Designing an antibody Fv against an SgcJ/EcaC family oxidoreductase

The target, from Euryhalocaulis, has this sequence: MTHRFFAAASVAALIAGPAVASDWDLNERFEAGMEAEDAAALAALFEEDAISYGPDGQTARGRAEIQASWQGFFDAFDNITLELAPDGSHGDDQTHAEWGIYTLTMTPAAGGEEITSMGRYTDYSVKSEDGWRYKFDHASPMAE

The starting Fv, numbered sequentially along each chain, is: VH: EVQLQQSGTVLARPGASVKMSCEASGYLSFYSVIHWVKQRPGQGLEWIGAINLNSGDTSYIQKFKGKAKLTAVTSTTSVYMELSSLTNEDSAVYYCTLEMIMSPKIYWGQGTLVTVSA VL: EIVLTQSPVTLSVTPGDSVSLSCRASRDVKILLHWFQQTSHESPRLLIKYGMVLESGIPSRFSGSGSGTDFTLSINSVETEDFGMYFCQQSKEYPYTFGGGTKLEIK

Here is the predicted structure of the unmutated complex.
Amino acid sequence: MTHRFFAAASVAALIAGPAVASDWDLNERFEAGMEAEDAAALAALFEEDAISYGPDGQTARGRAEIQASWQGFFDAFDNITLELAPDGSHGDDQTHAEWGIYTLTMTPAAGGEEITSMGRYTDYSVKSEDGWRYKFDHASPMAE
Amino acid sequence: EVQLQQSGTVLARPGASVKMSCEASGYLSFYSVIHWVKQRPGQGLEWIGAINLNSGDTSYIQKFKGKAKLTAVTSTTSVYMELSSLTNEDSAVYYCTLEMIMSPKIYWGQGTLVTVSA
Amino acid sequence: EIVLTQSPVTLSVTPGDSVSLSCRASRDVKILLHWFQQTSHESPRLLIKYGMVLESGIPSRFSGSGSGTDFTLSINSVETEDFGMYFCQQSKEYPYTFGGGTKLEIK
């Protein structure tokens, strides 16, 4: 494990177990893609052969299916917001796992009241020459 | 893993009404809509209407407004469709289907056969 | 109301042939178009959602393409179990609508 340490002029408490990579930015980019309702931008956050396990137990295999699944969602719902509240993470400068609670709010495009759902998520990402990308993610709504 | 169980075959006379059921079991998401589809023998599929299990809101295609009535029982995830003023044109198999987030009509019931004869 | 027009009405083929089925929408349905198979007298089953996403458990010889108004279902190397009816359905707006169907039959 490559150990990174700040100089003494900064906070010396940077030596602890596996550190989250300082350039890991997928949560912010995922939330931005969701807010922009940009299925292509969201799909680009995934490896070409990534797998996304959706909240209804549906599986999207590969970037093209992931993009189509997000586009279908954006076409079917309005006023979508997503909040991610991490419970924990683990990784190094090459890999990152995160897990936590999501809160998703949306309104059916056909009409009806706003819906809010909370659930659990887990994702795993890897760093390549092109930056960080998800290898898989998984979301499950909380039962009652 | 969701299953939709529909009520059994109905034999009815012209002018009567029939009420059939669709019960969902297994995990349902926070957005679940039951749709009803008609299929006459040797014919295609015809959408009748839908009921949102969370809100109770209904929508119908025009030709079934006043003909079909959808209701839901929230405590059991059961949906009912009542067809009134039956004619021979109502003889068909009636399917219920489930729509969830990112799951358009993944789950179909086994169908309810309705036969209308004098 | 969005009209879906499927063509051809009937395809007669030999097992091993590859085929394409068309669904044309009267108005833009974006990618909210889905393909169903109905064999024998059983309930329809979902094959393809959102124009191109293969449903779990469906063989990879099935594929879908298109968006907007023109959609295609392709079957690479038809197998004997594939004969039956194929329907497209839009979920862009109520009332949801189905195409008239394409019958895939053995030559």
């Amino acid at each position: 494990m490559t150990h990174r340490f700040f100089a003494a002029a900064s906070v010396a408490a940077l030596i602890a177990g596996p550190a989250v990579a300082s350039d890991w930015d997928l949560n912010e980019r995922f939330e931005a893609g969701m807010e922009a309702e940009d299925a292509a931008a969201l799909a680009a956050l995934f490896e070409e052969d990534a797998i996304s396990y959706g909240p209804d137990g549906q599986t999207a295999r590969g970037r093209a299916e992931i993009q189509a699944s997000w586009q279908g969602f954006f076409d079917a719902f309005d006023n979508i917001t997503l909040e991610l509240a991490p419970d924990g993470s683990h990784g190094d400068d090459q890999t990152h796992a995160e897990w936590g609670i999501y809160t998703l709010t949306m309104t059916p495009a056909a009409g009806g009241e706003e819906i809010t759902s909370m659930g659990r998520y887990t994702d795993y990402s890897v760093k390549s020459e092109d930056g960080w990308r998800y290898k898989f993610d998984h979301a499950s709504p909380m039962a009652e | 893993e969701v299953q939709l169980q529909q009520s059994g075959t109905v034999l009815a006379r012209p002018g009567a009404s029939v009420k059939m059921s669709c019960e969902a079991s297994g995990y349902l998401s926070f957005y679940s809509v039951i749709h009803w589809v008609k299929q006459r023998p040797g014919q295609g599929l015809e959408w009748i209407g839908a009921i949102n299990l969370n809100s109770g809101d209904t929508s119908y295609i025009q030709k079934f407004k006043g003909k079909a009535k959808l209701t839901a029982v929230t405590s059991t995830t059961s949906v009912y469709m009542e067809l009134s003023s039956l004619t021979n044109e109502d003889s068909a198999v009636y399917y219920c289907t489930l729509e969830m987030i990112m799951s358009p009509k993944i789950y179909w019931g086994q169908g309810t056969l309705v036969t209308v004869s004098a | 109301e969005i009209v879906l027009t499927q063509s051809p009405v009937t395809l007669s083929v030999t097992p091993g042939d590859s085929v394409s089925l068309s669904c044309r929408a009267s108005r833009d349905v974006k990618i909210l178009l889905h393909w169903f198979q109905q064999t024998s007298h059983e309930s329809p089953r979902l094959l393809i959602k959102y124009g191109m996403v293969l449903e779990s458990g469906i063989p990879s010889r099935f594929s879908g393409s298109g968006s907007g108004t023109d959609f295609t279902l392709s079957i690479n190397s038809v197998e004997t179990e594939d004969f039956g009816m194929y329907f497209c359905q839009q979920s862009k707006e109520y009332p949801y609508t189905f195409g008239g169907g394409t019958k895939l039959e053995i030559k």

The site spans a loop and strand around target P55, D56 and Q58, a helical stretch from E65 to A76, and a largely nonpolar patch including F77, M106 and I115. Heavy-chain CDR-H3 meets target D56 and F73, CDR-H1 covers the patch, and the light chain lies along the helix. All structures and outcomes here are computational predictions, unconfirmed by experiment.

What happens when the heavy chain takes I to T at position 101, M to F at 102 and I to Q at 106? The mutant outperforms the starting design in silico and becomes the running best. In CDR-H3, F102 keeps methionine's contacts with target S69 and F73, reaches P55 and Q58, and hydrogen-bonds to D56 through its backbone. Heavy-chain T101 stays against target F73 and F77, while Q106 hydrogen-bonds to target Q58. The ring's broader coverage plausibly helps, though no mutation is isolated.

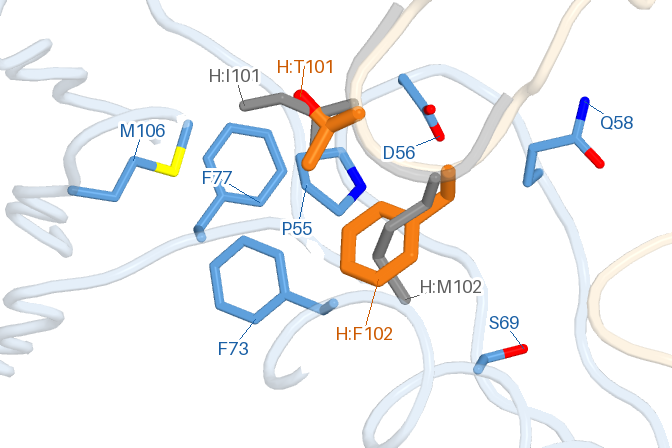
Heavy-chain M102F and I101T near target D56, F73 and F77, with old side chains gray, new ones orange and target residues blue. Only one of the repeated predictions is pictured each time, with dashes for its possible hydrogen bonds; only those that persist from model to model count as bonds in the text.

What about heavy-chain M to N at position 100 and T to R at 101, with light-chain K to H at 30? The modelled interface deteriorates sharply. No reliable placement emerges to replace the old contacts with target D56, F73, F77 and D75. Arginine may be too long and charged for threonine's aromatic surroundings.

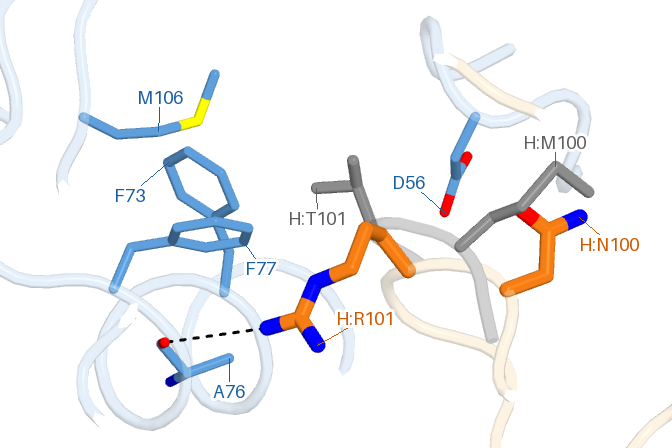
Heavy-chain T101R and M100N near target D56, F73 and F77.

How do light-chain L to Y at position 32 and Y to N at 50 fare? They are predicted to be strongly deleterious, and the complex cannot be modelled with confidence. Both original residues rest against target G72, where the lack of a side chain exposes the helix. Enlarging one and shrinking the other may spoil that close fit.

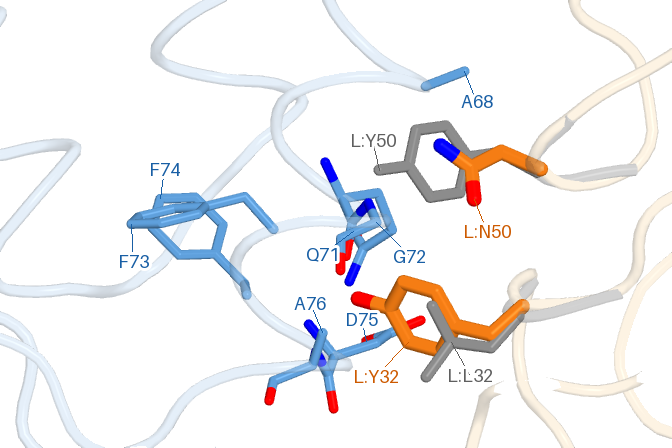
Light-chain L32Y and Y50N laid onto the earlier pose, near target G72, D75 and A76.

What follows from heavy-chain K to L at position 105 and light-chain M to S at 52? The modelled interface improves, and both mutations enter the running best. Heavy-chain position 105 has no lasting target contact either way, and serine only grazes target A68, where methionine sat. Heavy-chain T101 gains target M106 as some other contacts fade, but the contacts offer no clear explanation.

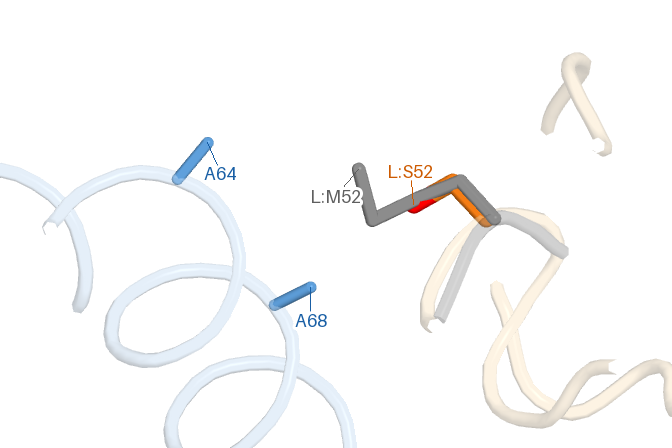
Light-chain M52S near target A64 and A68.

Suppose the heavy chain takes T to I at position 101, F to I at 102 and Q to I at 106, with light-chain S to M at 52? This mutant underperforms the running best in silico. Heavy-chain I102 retains target D56 but loses the ring's contacts with P55, Q58, W70 and F73. Light-chain M52 regains target A68, apparently without making up the difference.

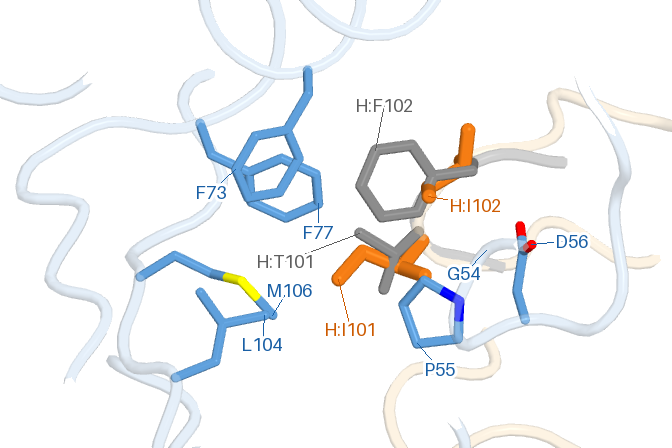
Heavy-chain F102I and T101I near target P55, D56 and F73.

What comes of heavy-chain T to L at position 101 with light-chain K to G at 30? The pair is predicted to be deleterious. Leucine keeps target F73, F77 and M106 but loses the backbone hydrogen bond to D56. Glycine all but gives up target D75 and removes a positive charge beside it. Either loss could matter.

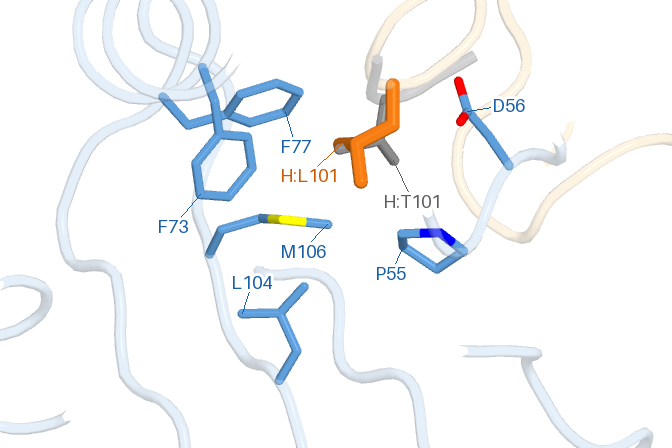
Heavy-chain T101L near target D56, F73, F77 and M106.

How does the design respond to heavy-chain Y to M at position 31 and T to Y at 101, plus light-chain K to N at 30? It underperforms badly in silico, with no dependable binding geometry. Heavy-chain Y31 normally covers target F77, P108 and I115. Losing that ring while adding a bulky one at 101 may disrupt the fit around target F77.

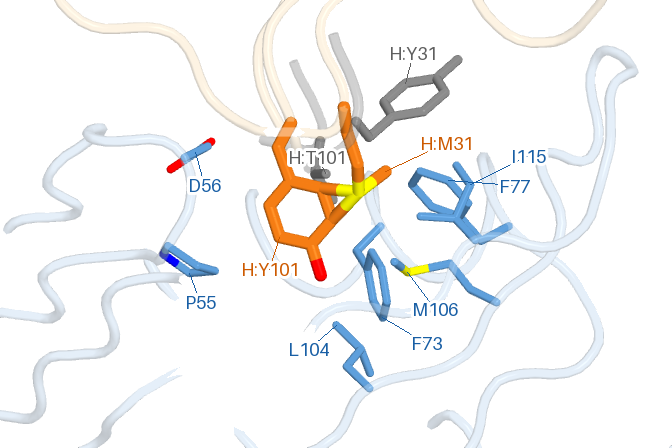
Heavy-chain T101Y and Y31M near target F73, F77 and I115.

What if heavy-chain F to W at position 30, M to A at 100 and F to A at 102 join light-chain L to T at 32? The modelled interface deteriorates and the Fv shifts. The alanines give up target D56 and, at 102, the W70 and F73 rings. Tryptophan trades target S117 for F77, and threonine hydrogen-bonds to D75, which seems too little to offset the emptied centre.

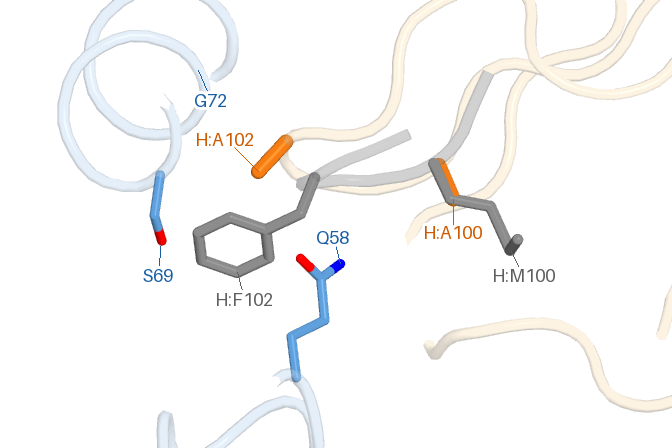
Heavy-chain F102A and M100A near target Q58, S69 and G72, with the old binder laid onto the new pose.

What is the effect of heavy-chain Y to R at position 27 and S to L at 29, with light-chain Y to M at 50 and Y to T at 94? They are predicted to be highly deleterious. Arginine replaces a ring contact on target P141 with a hydrogen bond to its backbone, while leucine cannot supply serine's hydrogen bond to target D56. The light-chain mutations lose target S69 and most contact with A110, so several edges of the interface loosen together.

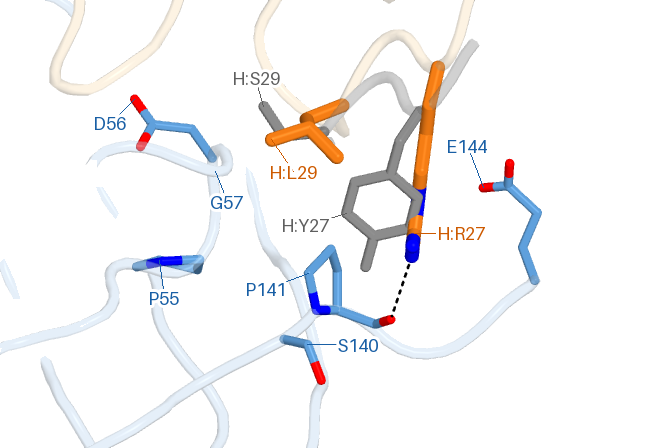
Heavy-chain Y27R and S29L near target D56 and P141.

And heavy-chain Y to Q at position 27, S to E at 29 and F to L at 102? The mutant underperforms in silico. Glutamine hardly reaches target P141, and leucine keeps only D56 from the ring's partners. Glutamate replaces a hydrogen bond to target D56 with a nearby negative charge, which is likely repulsive.

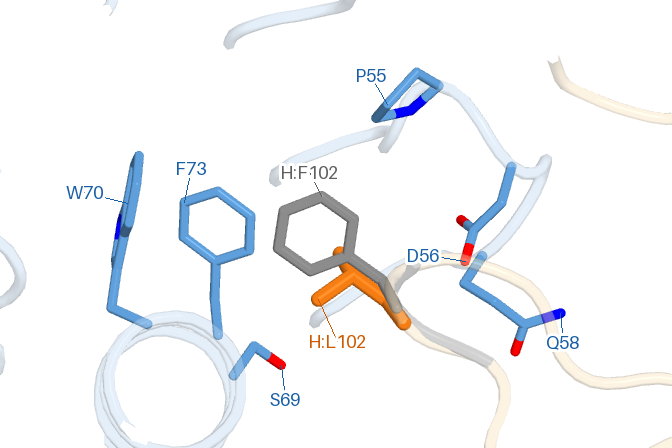
Heavy-chain F102L near target D56, W70 and F73.

Where do heavy-chain F to L at position 30 and F to Y at 102 lead? The modelled interface deteriorates. Leucine keeps target S117 but loses M106 and I115. Tyrosine loses target Q58, W70 and the backbone hydrogen bond to D56, suggesting that its hydroxyl is awkward here, although the leucine could also be responsible.

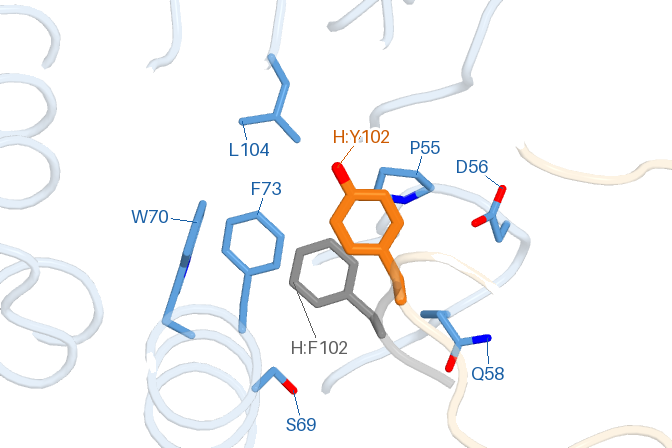
Heavy-chain F102Y near target D56, Q58, W70 and F73.

What about heavy-chain L to P at position 28 and F to Y at 102, with light-chain I to E at 31? A large deterioration of the modelled interface follows. Proline adds only faint contact, and tyrosine again misses target Q58 and W70, though the backbone hydrogen bond survives. Glutamate loses target A68 and G72 and sits near the acidic D75, a probable penalty.

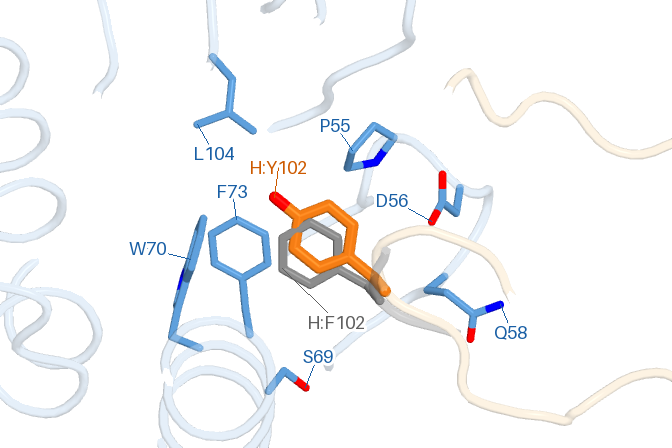
Heavy-chain F102Y near target P55, D56, W70 and F73.

How do heavy-chain T to L at position 101 and F to M at 102 fare alongside light-chain K to L at 30 and S to M at 52? The combination is predicted to be strongly deleterious. Heavy-chain L101 preserves threonine's contacts, but M102 loses target P55, Q58 and W70. Light-chain M52 adds target A64, while L30 still touches D75 without a complementary charge. The lost ring and charge may both contribute.

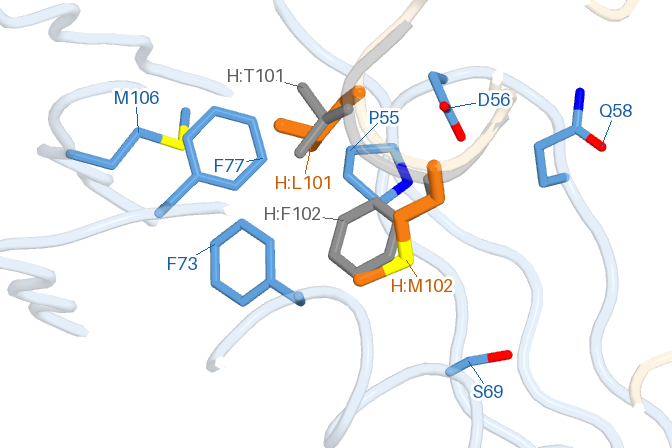
Heavy-chain F102M and T101L near target D56, S69 and F73.

What if the mutations are heavy-chain T to I at position 101 and F to M at 102, with light-chain S to M at 52? Restoring these starting residues underperforms the running best in silico. Isoleucine loses target F77, and heavy-chain M102 reaches W70 and F73 but leaves P55, D56 and Q58. Extra helix contact from light-chain M52 does not appear to compensate.

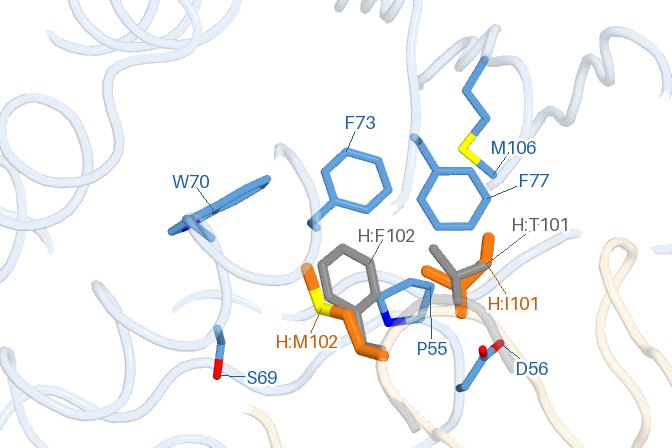
Heavy-chain F102M and T101I near target D56, W70 and F73.

What do light-chain K to R at position 30 and I to V at 31 do? They are predicted to be roughly neutral, and neither is kept. Arginine preserves the positive charge and contact at target D75. Valine lets go of target A68 and G72 but holds Q71, leans against D75 and retains the backbone hydrogen bond to it.

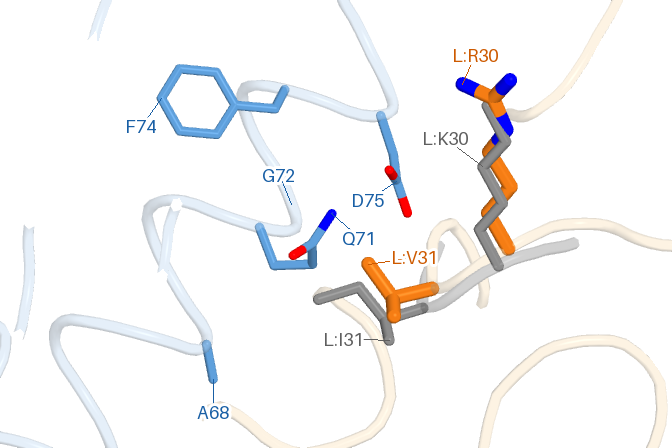
Light-chain I31V and K30R near target Q71, G72 and D75.

And light-chain K to Q at position 30 with K to E at 49? The modelled interface deteriorates greatly, even though glutamine hydrogen-bonds to target D75. Framework position 49 loses only a faint contact with target Q58. Contacts explain little here, but removing positive charge and adding negative charge may be unfavorable against this acidic site.

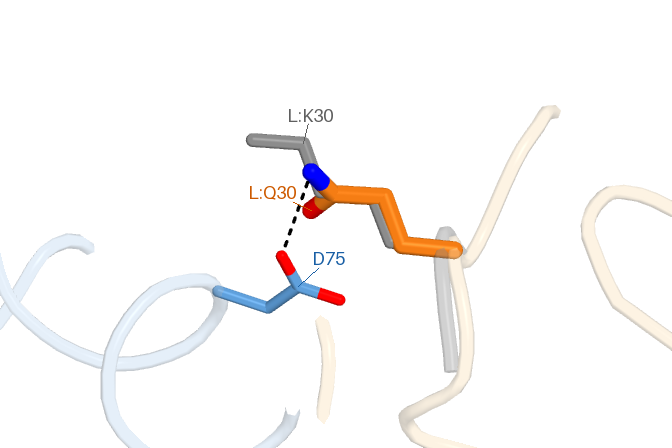
Light-chain K30Q beside target D75.

What results from heavy-chain S to T at position 103 with light-chain I to V at 31, E to L at 55 and P to A at 95? The set is predicted to be beneficial and joins the running best. Threonine hydrogen-bonds to target D56, which serine only brushed. Valine behaves as it did in the neutral mutant, and light-chain positions 55 and 95 make no consistent target contact. The new hydrogen bond or the removed negative charge could help, but neither is tested alone.

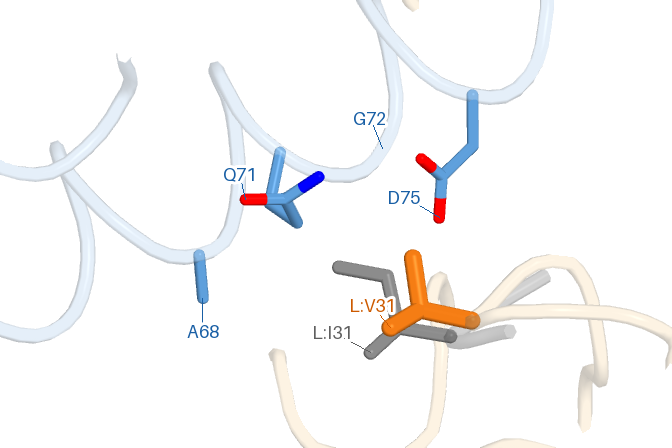
Light-chain I31V near target A68, Q71, G72 and D75.

That mutant is the best overall, with a confidently modelled interface, and it far outperforms the starting design in silico. It carries heavy-chain I101T, M102F, S103T, K105L and I106Q, and light-chain I31V, M52S, E55L and P95A.

Its sequence is: VH: EVQLQQSGTVLARPGASVKMSCEASGYLSFYSVIHWVKQRPGQGLEWIGAINLNSGDTSYIQKFKGKAKLTAVTSTTSVYMELSSLTNEDSAVYYCTLEMTFTPLQYWGQGTLVTVSA VL: EIVLTQSPVTLSVTPGDSVSLSCRASRDVKVLLHWFQQTSHESPRLLIKYGSVLLSGIPSRFSGSGSGTDFTLSINSVETEDFGMYFCQQSKEYAYTFGGGTKLEIK

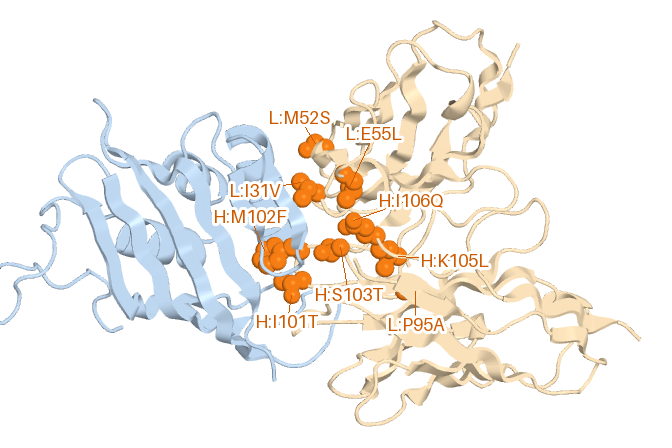
The final complex, with the target pale blue, the binder pale orange and side chains that differ from the start as orange spheres.

So what does this target want from a binder? With every mutation tested in combination, the predictions favor heavy-chain phenylalanine at 102, spanning target P55, Q58, W70 and F73, beside a compact threonine at 101. Target D56 is best met by the backbone of those residues, small hydroxyl side chains at heavy-chain 29 and 103, and methionine at 100. Aromatic rings at heavy-chain 27, 30 and 31 cover target P141 and the patch around M106 and I115.

On the light chain, the predictions favor lysine or arginine at 30 beside target D75, a branched nonpolar residue at 31, L32 and Y50 against target G72, and Y94 at target A110. They disfavor acidic residues near target D56 or D75, loss of the light-chain positive charges, large side chains at heavy-chain 101, and replacement of the contacting aromatic rings.